The site on this antibiotic biosynthesis monooxygenase from Pseudomonadota posed a mixed chemical problem. Its largely helical surface placed acidic and basic side chains close to leucines and aromatic rings, so an antibody Fv had to accommodate charge while covering nonpolar surface. All structures and binding effects described here were predicted by computation, with no laboratory measurement behind them.

Target sequence: MLTLIAYLHAKPEKREALEQILRSLVEPTRLEPDCIDYHFHRSVDDPNLFMFYENWRSRESLDQHLAMPHLANFWEHRLDYLESDVDLQFFEMQSALPVSA

Starting Fv: VH: DVQLQESGPSLVKPSQTLSLTCSVTGDSVTSDVWSWIRKFPGNRLEYMGYVDPDGYTRYNPSLKSRISITRDTSKNQYYLDLNSVTTEDTATYYCANLILGYWGQGTLVTVSA VL: DIVLTQSPATLSVTPGNSVSLSCRASQSIYTNLHWYQQKSHESPRLLIKYATERASGIPSRFRGRGRGTRFRLSINSVETEDFGMYFCQQNFFGRFTFGGGTKLEIK

Predicted structure:
């Protein structure tokens, strides 16, 4: 299982357009068989900062998702929306999942 | 196990269309990203394009006007058509799933008058 | 497109010695960099995925490292079966590209 945390910092004048694009990704992504979690966030302190918290079955399944046209197209044009480039951070869960007791 | 097998002509004349088939077993052409790659005589590899699970295609910009990748889900096959070939298109052609690292055996196609 | 530049183009080595091959990306691809070996008349064989992870069945003498734009493949104690072509490859956000290759040959 792979965790991805992605930070996106919008240009103020592009914030609403960026938010609409990013929000539109949530439901289609959650339908992908290898998507475990896909959660879109806005910062409570900075209205121009967005974050995805994602869990995928494998790094390969994430790459398959990222190759989809709308994600690849967004990536090519991302700097039109962003104050700074996307920050991607990859993690492997080290704590066990809670057990039913 | 996933296996890929290229098939098609080994000789094509200039200006014609090069058409190749990739037969896939052990996975579905609708469940993954499936690619075509070619290797030129100088050992240079060139990525050509892919088809995704939804049927969308994305092509190398240098080939975009000449390339078509399609699939037949009932046969579990996907195809390469390269139009208006020249001798510079002589290469070994591979079908592959590059994300998972699976490759066919390759097929040499010579473009010659 | 993301350009991958490999160096050197040719590397001559006596079996038993160690070598290191370089791959440089024109922009950051984080750790989305893979290494392939290709011997004459064979299909490419995946060696290292995601910069550092050996593919199944790959001997521990193959080691990858790097992130961002600079990557290396090391082969410790080269064996006669290791001679051939080595390619780096990336597939970041559906933009698939290969490096120009490094030929590993016997000295």
């Amino acid at each position: 299982m792979l965790t991805l945390i992605a930070y996106l910092h919008a240009k103020p004048e592009k914030r609403e357009a960026l938010e609409q694009i990013l929000r539109s990704l949530v439901e289609p992504t959650r339908l992908e068989p290898d998507c475990i979690d896909y959660h879109f966030h806005r910062s409570v302190d900075d209205p121009n900062l967005f974050m995805f918290y994602e869990n995928w079955r494998s790094r390969e399944s994430l790459d398959q998702h990222l190759a989809m046209p709308h994600l690849a197209n967004f990536w090519e044009h991302r700097l039109d929306y962003l104050e700074s480039d996307v920050d991607l951070q990859f993690f492997e869960m080290q704590s066990a999942l809670p057990v039913s007791a | 196990d996933v296996q890929l097998q290229e098939s098609g002509p080994s000789l094509v004349k200039p200006s014609q269309t090069l058409s190749l088939t990739c037969s896939v077993t052990g996975d579905s052409v609708t469940s993954d990203v499936w690619s075509w790659i070619r290797k030129f005589p100088g050992n240079r590899l060139e990525y050509m394009g892919y088809v995704d699970p939804d049927g969308y295609t994305r092509y190398n910009p240098s080939l975009k006007s000449r390339i078509s990748i399609t699939r037949d889900t009932s046969k579990n096959q996907y195809y390469l058509d390269l139009n208006s070939v020249t001798t510079e298109d002589t290469a070994t052609y591979y079908c592959a799933n590059l994300i998972l690292g699976y490759w066919g055996q390759g097929t040499l196609v010579t473009v010659s008058a | 497109d993301i350009v991958l530049t490999q160096s050197p183009a040719t590397l001559s080595v006596t079996p038993g010695n160690s070598v290191s091959l370089s791959c440089r990306a024109s922009q950051s691809i984080y750790t989305n960099l893979h290494w392939y070996q290709q011997k004459s008349h064979e299909s490419p064989r995946l060696l290292i995925k995601y910069a550092t992870e050996r593919a199944s069945g790959i001997p521990s003498r193959f080691r990858g490292r790097g992130r961002g734009t600079r990557f290396r493949l090391s082969i410790n104690s080269v064996e006669t079966e290791d001679f051939g072509m080595y390619f780096c490859q990336q597939n970041f956000f559906g933009r698939f590209t290969f490096g120009g290759g490094t030929k590993l040959e016997i000295k």

HC and LC mark the antibody's heavy and light chains, each numbered sequentially; residues without either label belong to the target. Each variant was made from, and compared with, the best design so far, called the incumbent.

## Variant 1: LC position 50

The first replacement was LC tyrosine 50 to lysine, in CDR-L2. The tyrosine lay against Arg59, Glu60 and Asp63, hydrogen-bonding to Asp63 and the Arg59 backbone.

The change was predicted to destabilize the complex severely, and no reliable pose emerged. Although lysine complements acids in charge, it probably could not substitute for a rigid ring that combined packing with hydrogen bonding.

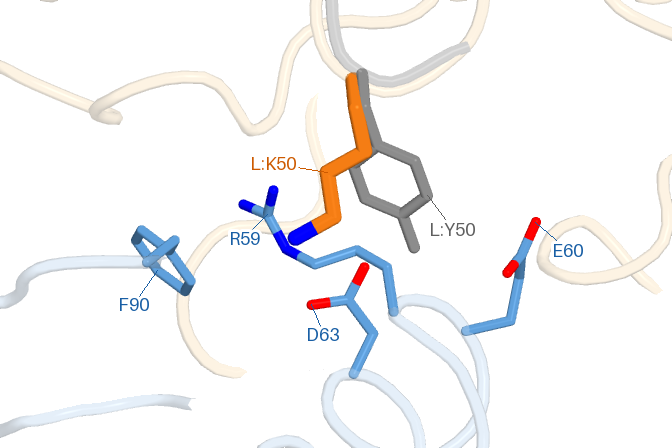
LC tyrosine 50 (gray) to lysine (orange), overlaid on the earlier pose, with target Arg59, Glu60, Asp63 and Phe90 in blue. Here and below, any dashes link polar atoms that lie close in one sampled model; only those that persist from model to model count as bonds in the text.

## Variant 2: CDR-H1 and CDR-L1

HC serine 31 to lysine, HC aspartate 32 to threonine and HC valine 33 to isoleucine accompanied LC asparagine 32 to glutamate. HC Asp32 had hydrogen-bonded to Gln64, which its neighbors only grazed, and LC Asn32 to Asp63.

Predicted stability was essentially unchanged, and the incumbent stayed. HC Lys31 made a backbone hydrogen bond to Gln64, against which HC Thr32 and HC Ile33 packed. LC Glu32 formed a salt bridge with Arg59 but lay near the like-charged Asp63. LC Phe93 reached Leu88, while LC Tyr50 lost its bond to Arg59. Gains and losses may have canceled.

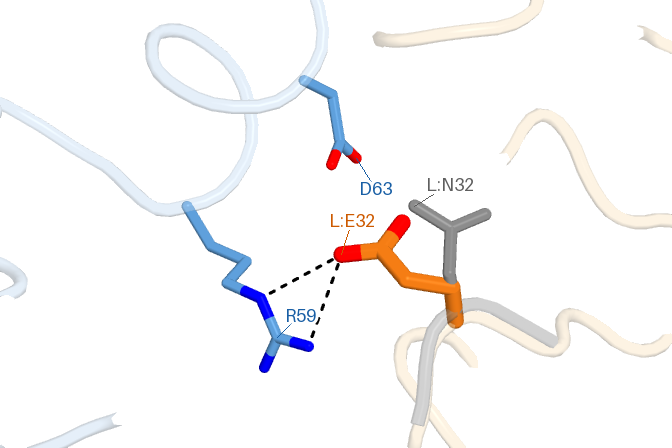
LC asparagine 32 to glutamate, with target Arg59 and Asp63.

## Variant 3: LC position 30

In CDR-L1, LC tyrosine 30 to arginine replaced a residue that packed against Leu88 and Phe90 and hydrogen-bonded to the backbone of Val86 and Leu88.

A large destabilization was predicted, with no dependable pose. Arginine can donate hydrogen bonds, but its flexible, charged side chain presumably suited these nonpolar neighbors poorly.

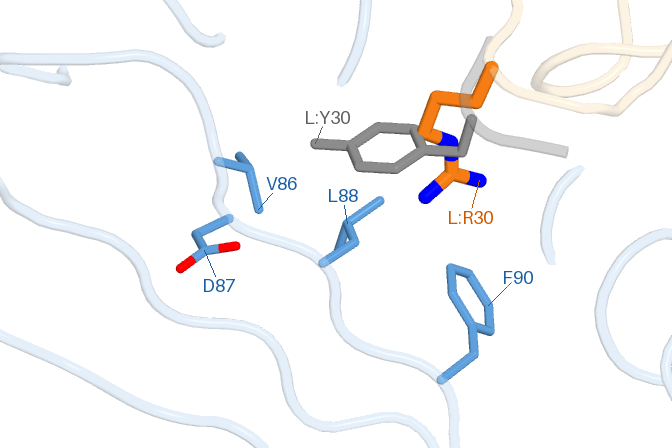
LC tyrosine 30 to arginine, with target Val86, Asp87, Leu88 and Phe90.

## Variant 4: Aromatic side chains

This variant combined HC arginine 58 to tyrosine, HC leucine 100 to histidine, LC tyrosine 50 to tryptophan and LC glycine 94 to tryptophan. HC Arg58 had paired with Glu76, HC Leu100 touched Glu60, LC Tyr50 covered Arg59, Glu60 and Asp63, and LC Gly94 skimmed Leu66 and Ala67.

Together they were predicted to destabilize the complex greatly. Without a credible pose, crowding and the missing salt bridge remained only possible causes.

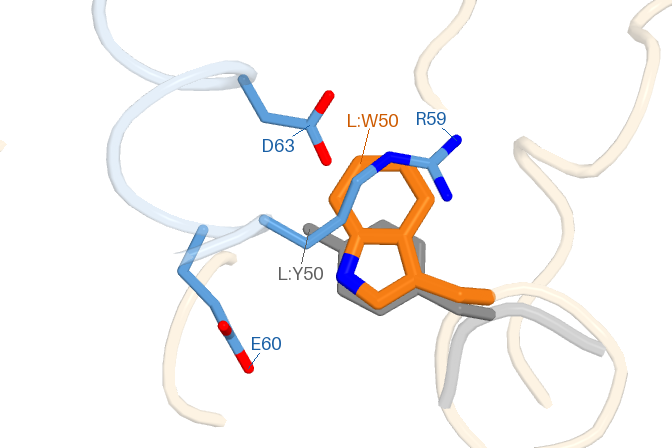
LC tyrosine 50 to tryptophan, overlaid on the earlier pose, with target Arg59, Glu60 and Asp63.

## Variant 5: CDR-H2 and both third loops

HC tyrosine 56 to tryptophan and HC leucine 100 to phenylalanine joined LC phenylalanine 93 to tyrosine and LC glycine 94 to phenylalanine. The HC residues had rested on Pro69 and Glu60, respectively. LC Phe93 contacted Leu66, Leu71 and Trp75, and LC Gly94 lay at the edge of Leu66 and Ala67.

The modelled complex was strongly destabilized and its arrangement uncertain. Every replacement added bulk, perhaps more than the interface could hold.

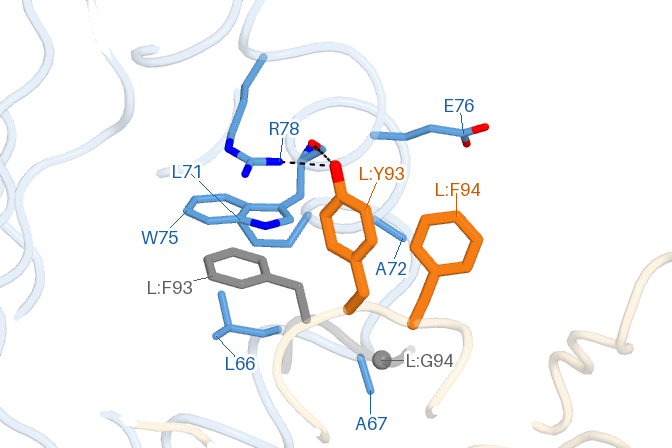
LC phenylalanine 93 to tyrosine and LC glycine 94 to phenylalanine, with target residues including Leu66, Ala67, Leu71 and Trp75.

## Variant 6: Exchanging interface rings

The replacements were HC tyrosine 50 to serine, LC tyrosine 30 to arginine, LC tyrosine 50 to tryptophan and LC phenylalanine 92 to tyrosine. HC Tyr50 had hydrogen-bonded to the Ala67 backbone, and LC Phe92 packed against Trp75 and Leu88. The LC tyrosines held the patches around Leu88 and Asp63.

Marked destabilization was predicted, and the pose was unresolved. LC Arg30 had done the same alone, so little could be inferred about its companions.

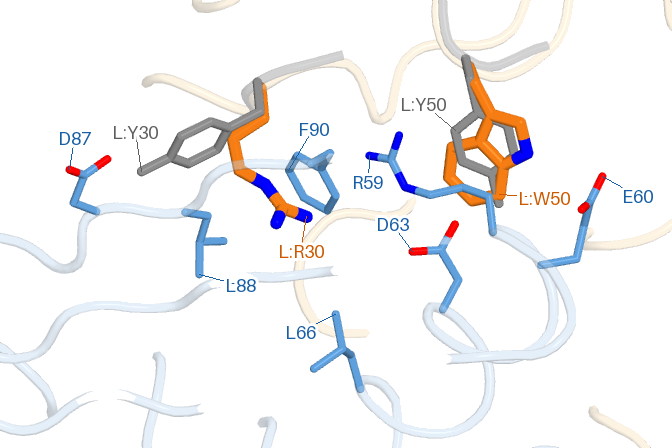
LC tyrosine 30 to arginine and LC tyrosine 50 to tryptophan, overlaid on the earlier pose, with target residues including Arg59, Asp63, Leu88 and Phe90.

## Variant 7: A guanidinium group

LC tyrosine 50 to arginine exchanged the ring lying across Arg59, Glu60 and Asp63 for a planar cation.

This was predicted to destabilize the complex sharply, leaving no trustworthy pose. As with lysine, positive charge apparently could not make up for the tyrosine's shape and hydroxyl group.

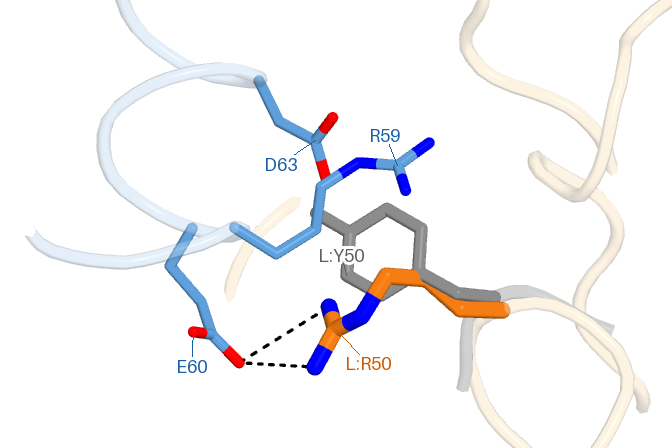
LC tyrosine 50 to arginine, with target Arg59, Glu60 and Asp63.

## Variant 8: The HC loops and CDR-L2

HC aspartate 32 to asparagine, HC arginine 58 to proline, HC isoleucine 99 to leucine and LC tyrosine 50 to aspartate came together. The first two positions had bonded to Gln64 and Glu76, respectively. HC Ile99 packed against Glu60, Asp63 and Gln64, and LC Tyr50 shared those acids.

The calculation indicated severe destabilization and gave no firm pose. An aspartate near Glu60 and Asp63 might have been repelled, though its effect was not isolated.

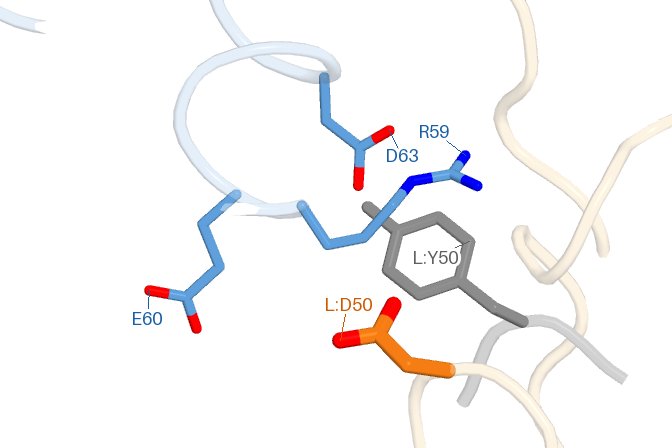
LC tyrosine 50 to aspartate, with target Arg59, Glu60 and Asp63.

## Variant 9: Altering charge

HC aspartate 52 to glutamate was combined with LC lysine 49 to glutamate, LC glycine 94 to aspartate and LC arginine 95 to phenylalanine. HC Asp52 had brushed Met68 and Pro69, and LC Gly94 brushed Leu66 and Ala67. LC Lys49, a framework residue, formed a salt bridge with Glu60, as LC Arg95 did with Glu76.

The set was predicted to be highly destabilizing and could not be placed reliably. Making the binder more negative opposite these glutamates was a plausible cause.

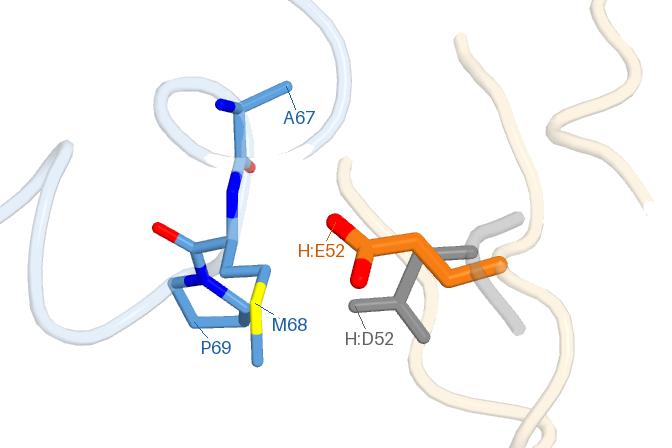
HC aspartate 52 to glutamate, overlaid on the earlier pose, with target Ala67, Met68 and Pro69.

## Variant 10: CDR-L1 and CDR-L3

Next came LC tyrosine 30 to proline, LC threonine 31 to histidine, LC phenylalanine 93 to leucine and LC arginine 95 to tyrosine. In order, the old residues had engaged the region around Leu88, Arg59, the cluster around Leu71, and Glu76.

Predicted stability fell steeply, and no convincing pose remained. Losing the rings at LC positions 30 and 93 may have left too little nonpolar packing.

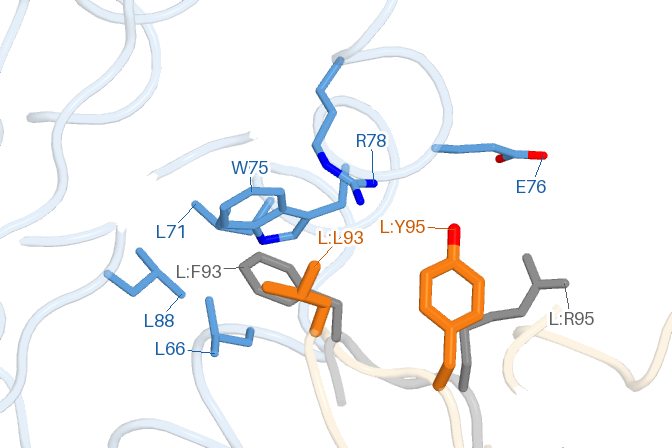
LC phenylalanine 93 to leucine and LC arginine 95 to tyrosine, with target residues including Leu66, Leu71, Trp75 and Glu76.

## Variant 11: Polar and nonpolar contacts

HC aspartate 32 to glutamate and HC arginine 58 to tyrosine altered the partners of Gln64 and Glu76. LC tyrosine 50 to valine and LC phenylalanine 92 to asparagine removed rings from Arg59, Glu60 and Asp63, and from Trp75 and Leu88.

The complex was predicted to be far less stable, its geometry undetermined. Valine offered neither ring nor hydroxyl, but the other replacements could also have contributed.

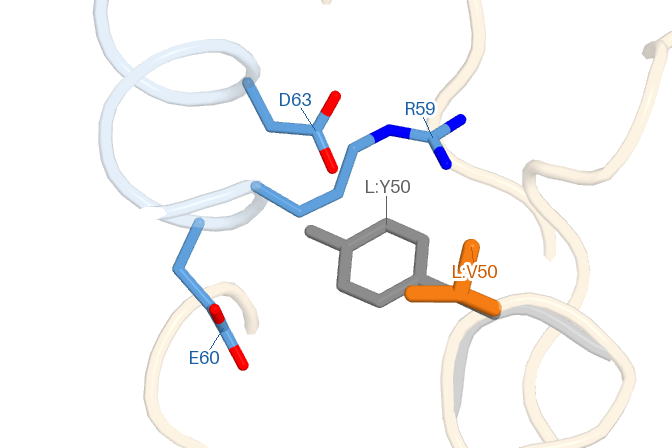
LC tyrosine 50 to valine, overlaid on the earlier pose, with target Arg59, Glu60 and Asp63.

## Variant 12: HC position 99

HC isoleucine 99 to lysine changed the CDR-H3 residue that packed against Glu60, Asp63 and Gln64.

It was predicted to destabilize the complex, though less drastically. The lysine only grazed Glu60 and Gln64 and formed no salt bridge. HC Asp32 lost its hydrogen bond and HC Leu100 its packing, although LC Phe93 gained Leu88. A compact side chain probably fitted better than a long, charged one.

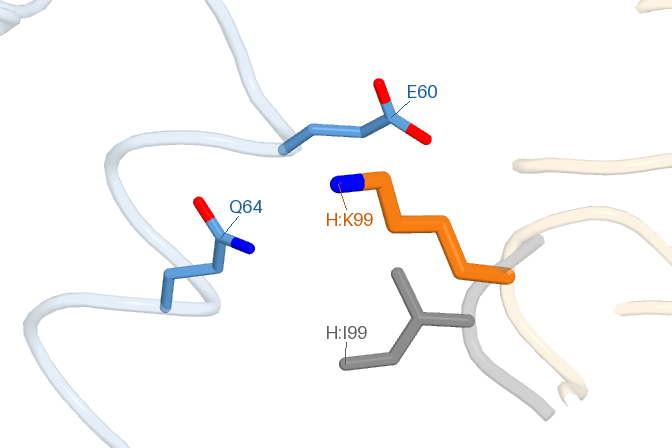
HC isoleucine 99 to lysine, with the old binder overlaid on the new pose, beside target Glu60 and Gln64.

## Variant 13: HC position 32

HC aspartate 32 to serine shortened and neutralized a CDR-H1 residue that hydrogen-bonded to Gln64.

The replacement was predicted to stabilize the complex, and this variant became the incumbent. Serine preserved the hydrogen bond, and LC Phe93 gained Leu88. That contact had also appeared in variants 2 and 12, so contacts alone did not explain the result. Shedding negative charge near an acidic helix may have helped.

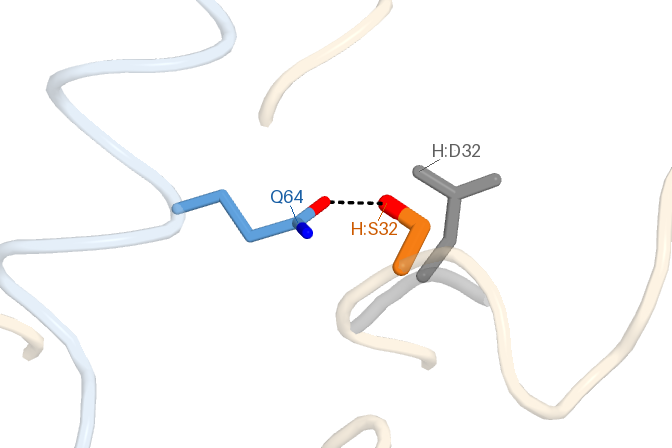
HC aspartate 32 to serine, with target Gln64.

## Variant 14: The HC loops and CDR-L3

The serine-bearing incumbent received HC valine 33 to isoleucine, HC aspartate 54 to lysine, HC isoleucine 99 to threonine and LC phenylalanine 92 to leucine. HC Val33 had skimmed Gln64 and Ala67, while HC Asp54 lacked a lasting contact. HC Ile99 lay against Glu60, Asp63 and Gln64, and LC Phe92 against Trp75 and Leu88.

Further stabilization was predicted, and all four were carried forward. HC Ile33 packed against Gln64 and HC Lys54 brushed Met68, while HC Thr99 retained only Glu60 and LC Leu92 only Trp75. LC Tyr30 reached Trp75, and hydrogen bonds formed from LC Asn32 to Arg59 and LC Asn91 to Asp63. HC Ser31 and HC Ser32 lost their bonds to Gln64, and HC Leu100 left Glu60. The smaller side chains perhaps let the LC settle closer, but no replacement could be credited individually.

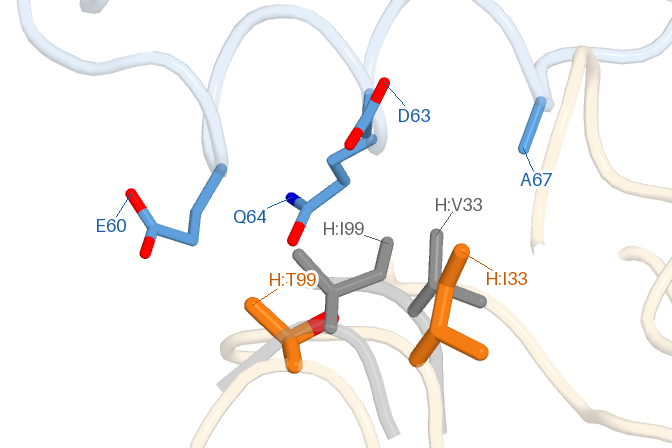
HC isoleucine 99 to threonine and HC valine 33 to isoleucine, with target Glu60, Asp63, Gln64 and Ala67.

## Variant 15: Hydrogen-bonding side chains

HC tyrosine 50 to phenylalanine, HC leucine 100 to serine, LC asparagine 32 to threonine and LC arginine 95 to glutamine were introduced together. HC Tyr50 had bonded to the Ala67 backbone, LC Asn32 to Arg59 and Asp63, and LC Arg95 to Glu76. HC Leu100 no longer had a steady partner.

The combination was predicted to stabilize the complex and displaced the incumbent. HC Phe50 merely grazed Ala67, LC Thr32 kept only the Arg59 bond, and neither HC Ser100 nor LC Gln95 engaged the target consistently. These diminished contacts did not account for the improvement.

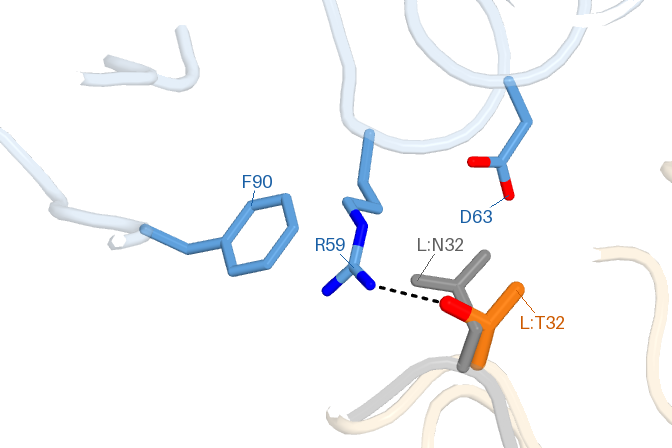
LC asparagine 32 to threonine, with target Arg59, Asp63 and Phe90.

## The resulting design

Variant 15, which accumulated the replacements of variants 13 through 15, was the best overall. Its complex was confidently modelled and predicted to be far more stable than the starting one.

Final Fv: VH: DVQLQESGPSLVKPSQTLSLTCSVTGDSVTSSIWSWIRKFPGNRLEYMGFVDPKGYTRYNPSLKSRISITRDTSKNQYYLDLNSVTTEDTATYYCANLTSGYWGQGTLVTVSA VL: DIVLTQSPATLSVTPGNSVSLSCRASQSIYTTLHWYQQKSHESPRLLIKYATERASGIPSRFRGRGRGTRFRLSINSVETEDFGMYFCQQNLFGQFTFGGGTKLEIK

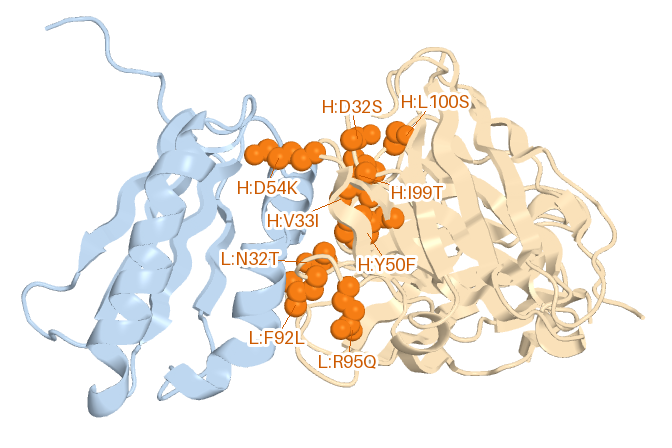
The final complex, with the target pale blue, the binder pale orange and side chains differing from the start as orange spheres.

## What the target asked of a binder

The predictions favored tyrosine at LC position 50, across Arg59, Glu60 and Asp63, and at LC position 30, against Trp75, Leu88 and the Val86 backbone. Nonpolar LC Leu92 and LC Phe93 together covered Leu66, Leu71, Trp75 and Leu88. Neutral polar residues supplied hydrogen bonds: LC Thr31 and LC Thr32 to Arg59, and LC Asn91 to Asp63. LC Lys49 and HC Arg58 retained salt bridges to Glu60 and Glu76, although neither was tested alone.

On the HC, the favored design had serine at position 32 and compact, branched residues at 33 and 99, packing against Gln64 and Glu60. HC Pro53, HC Lys54 and HC Tyr56 rested on Gln64, Met68 and Pro69, respectively.

The predictions argued most clearly against basic residues at LC positions 30 and 50 and HC position 99, despite nearby acids. With less certainty, they also disfavored added bulk at LC position 94 and new acids facing Glu60 or Asp63.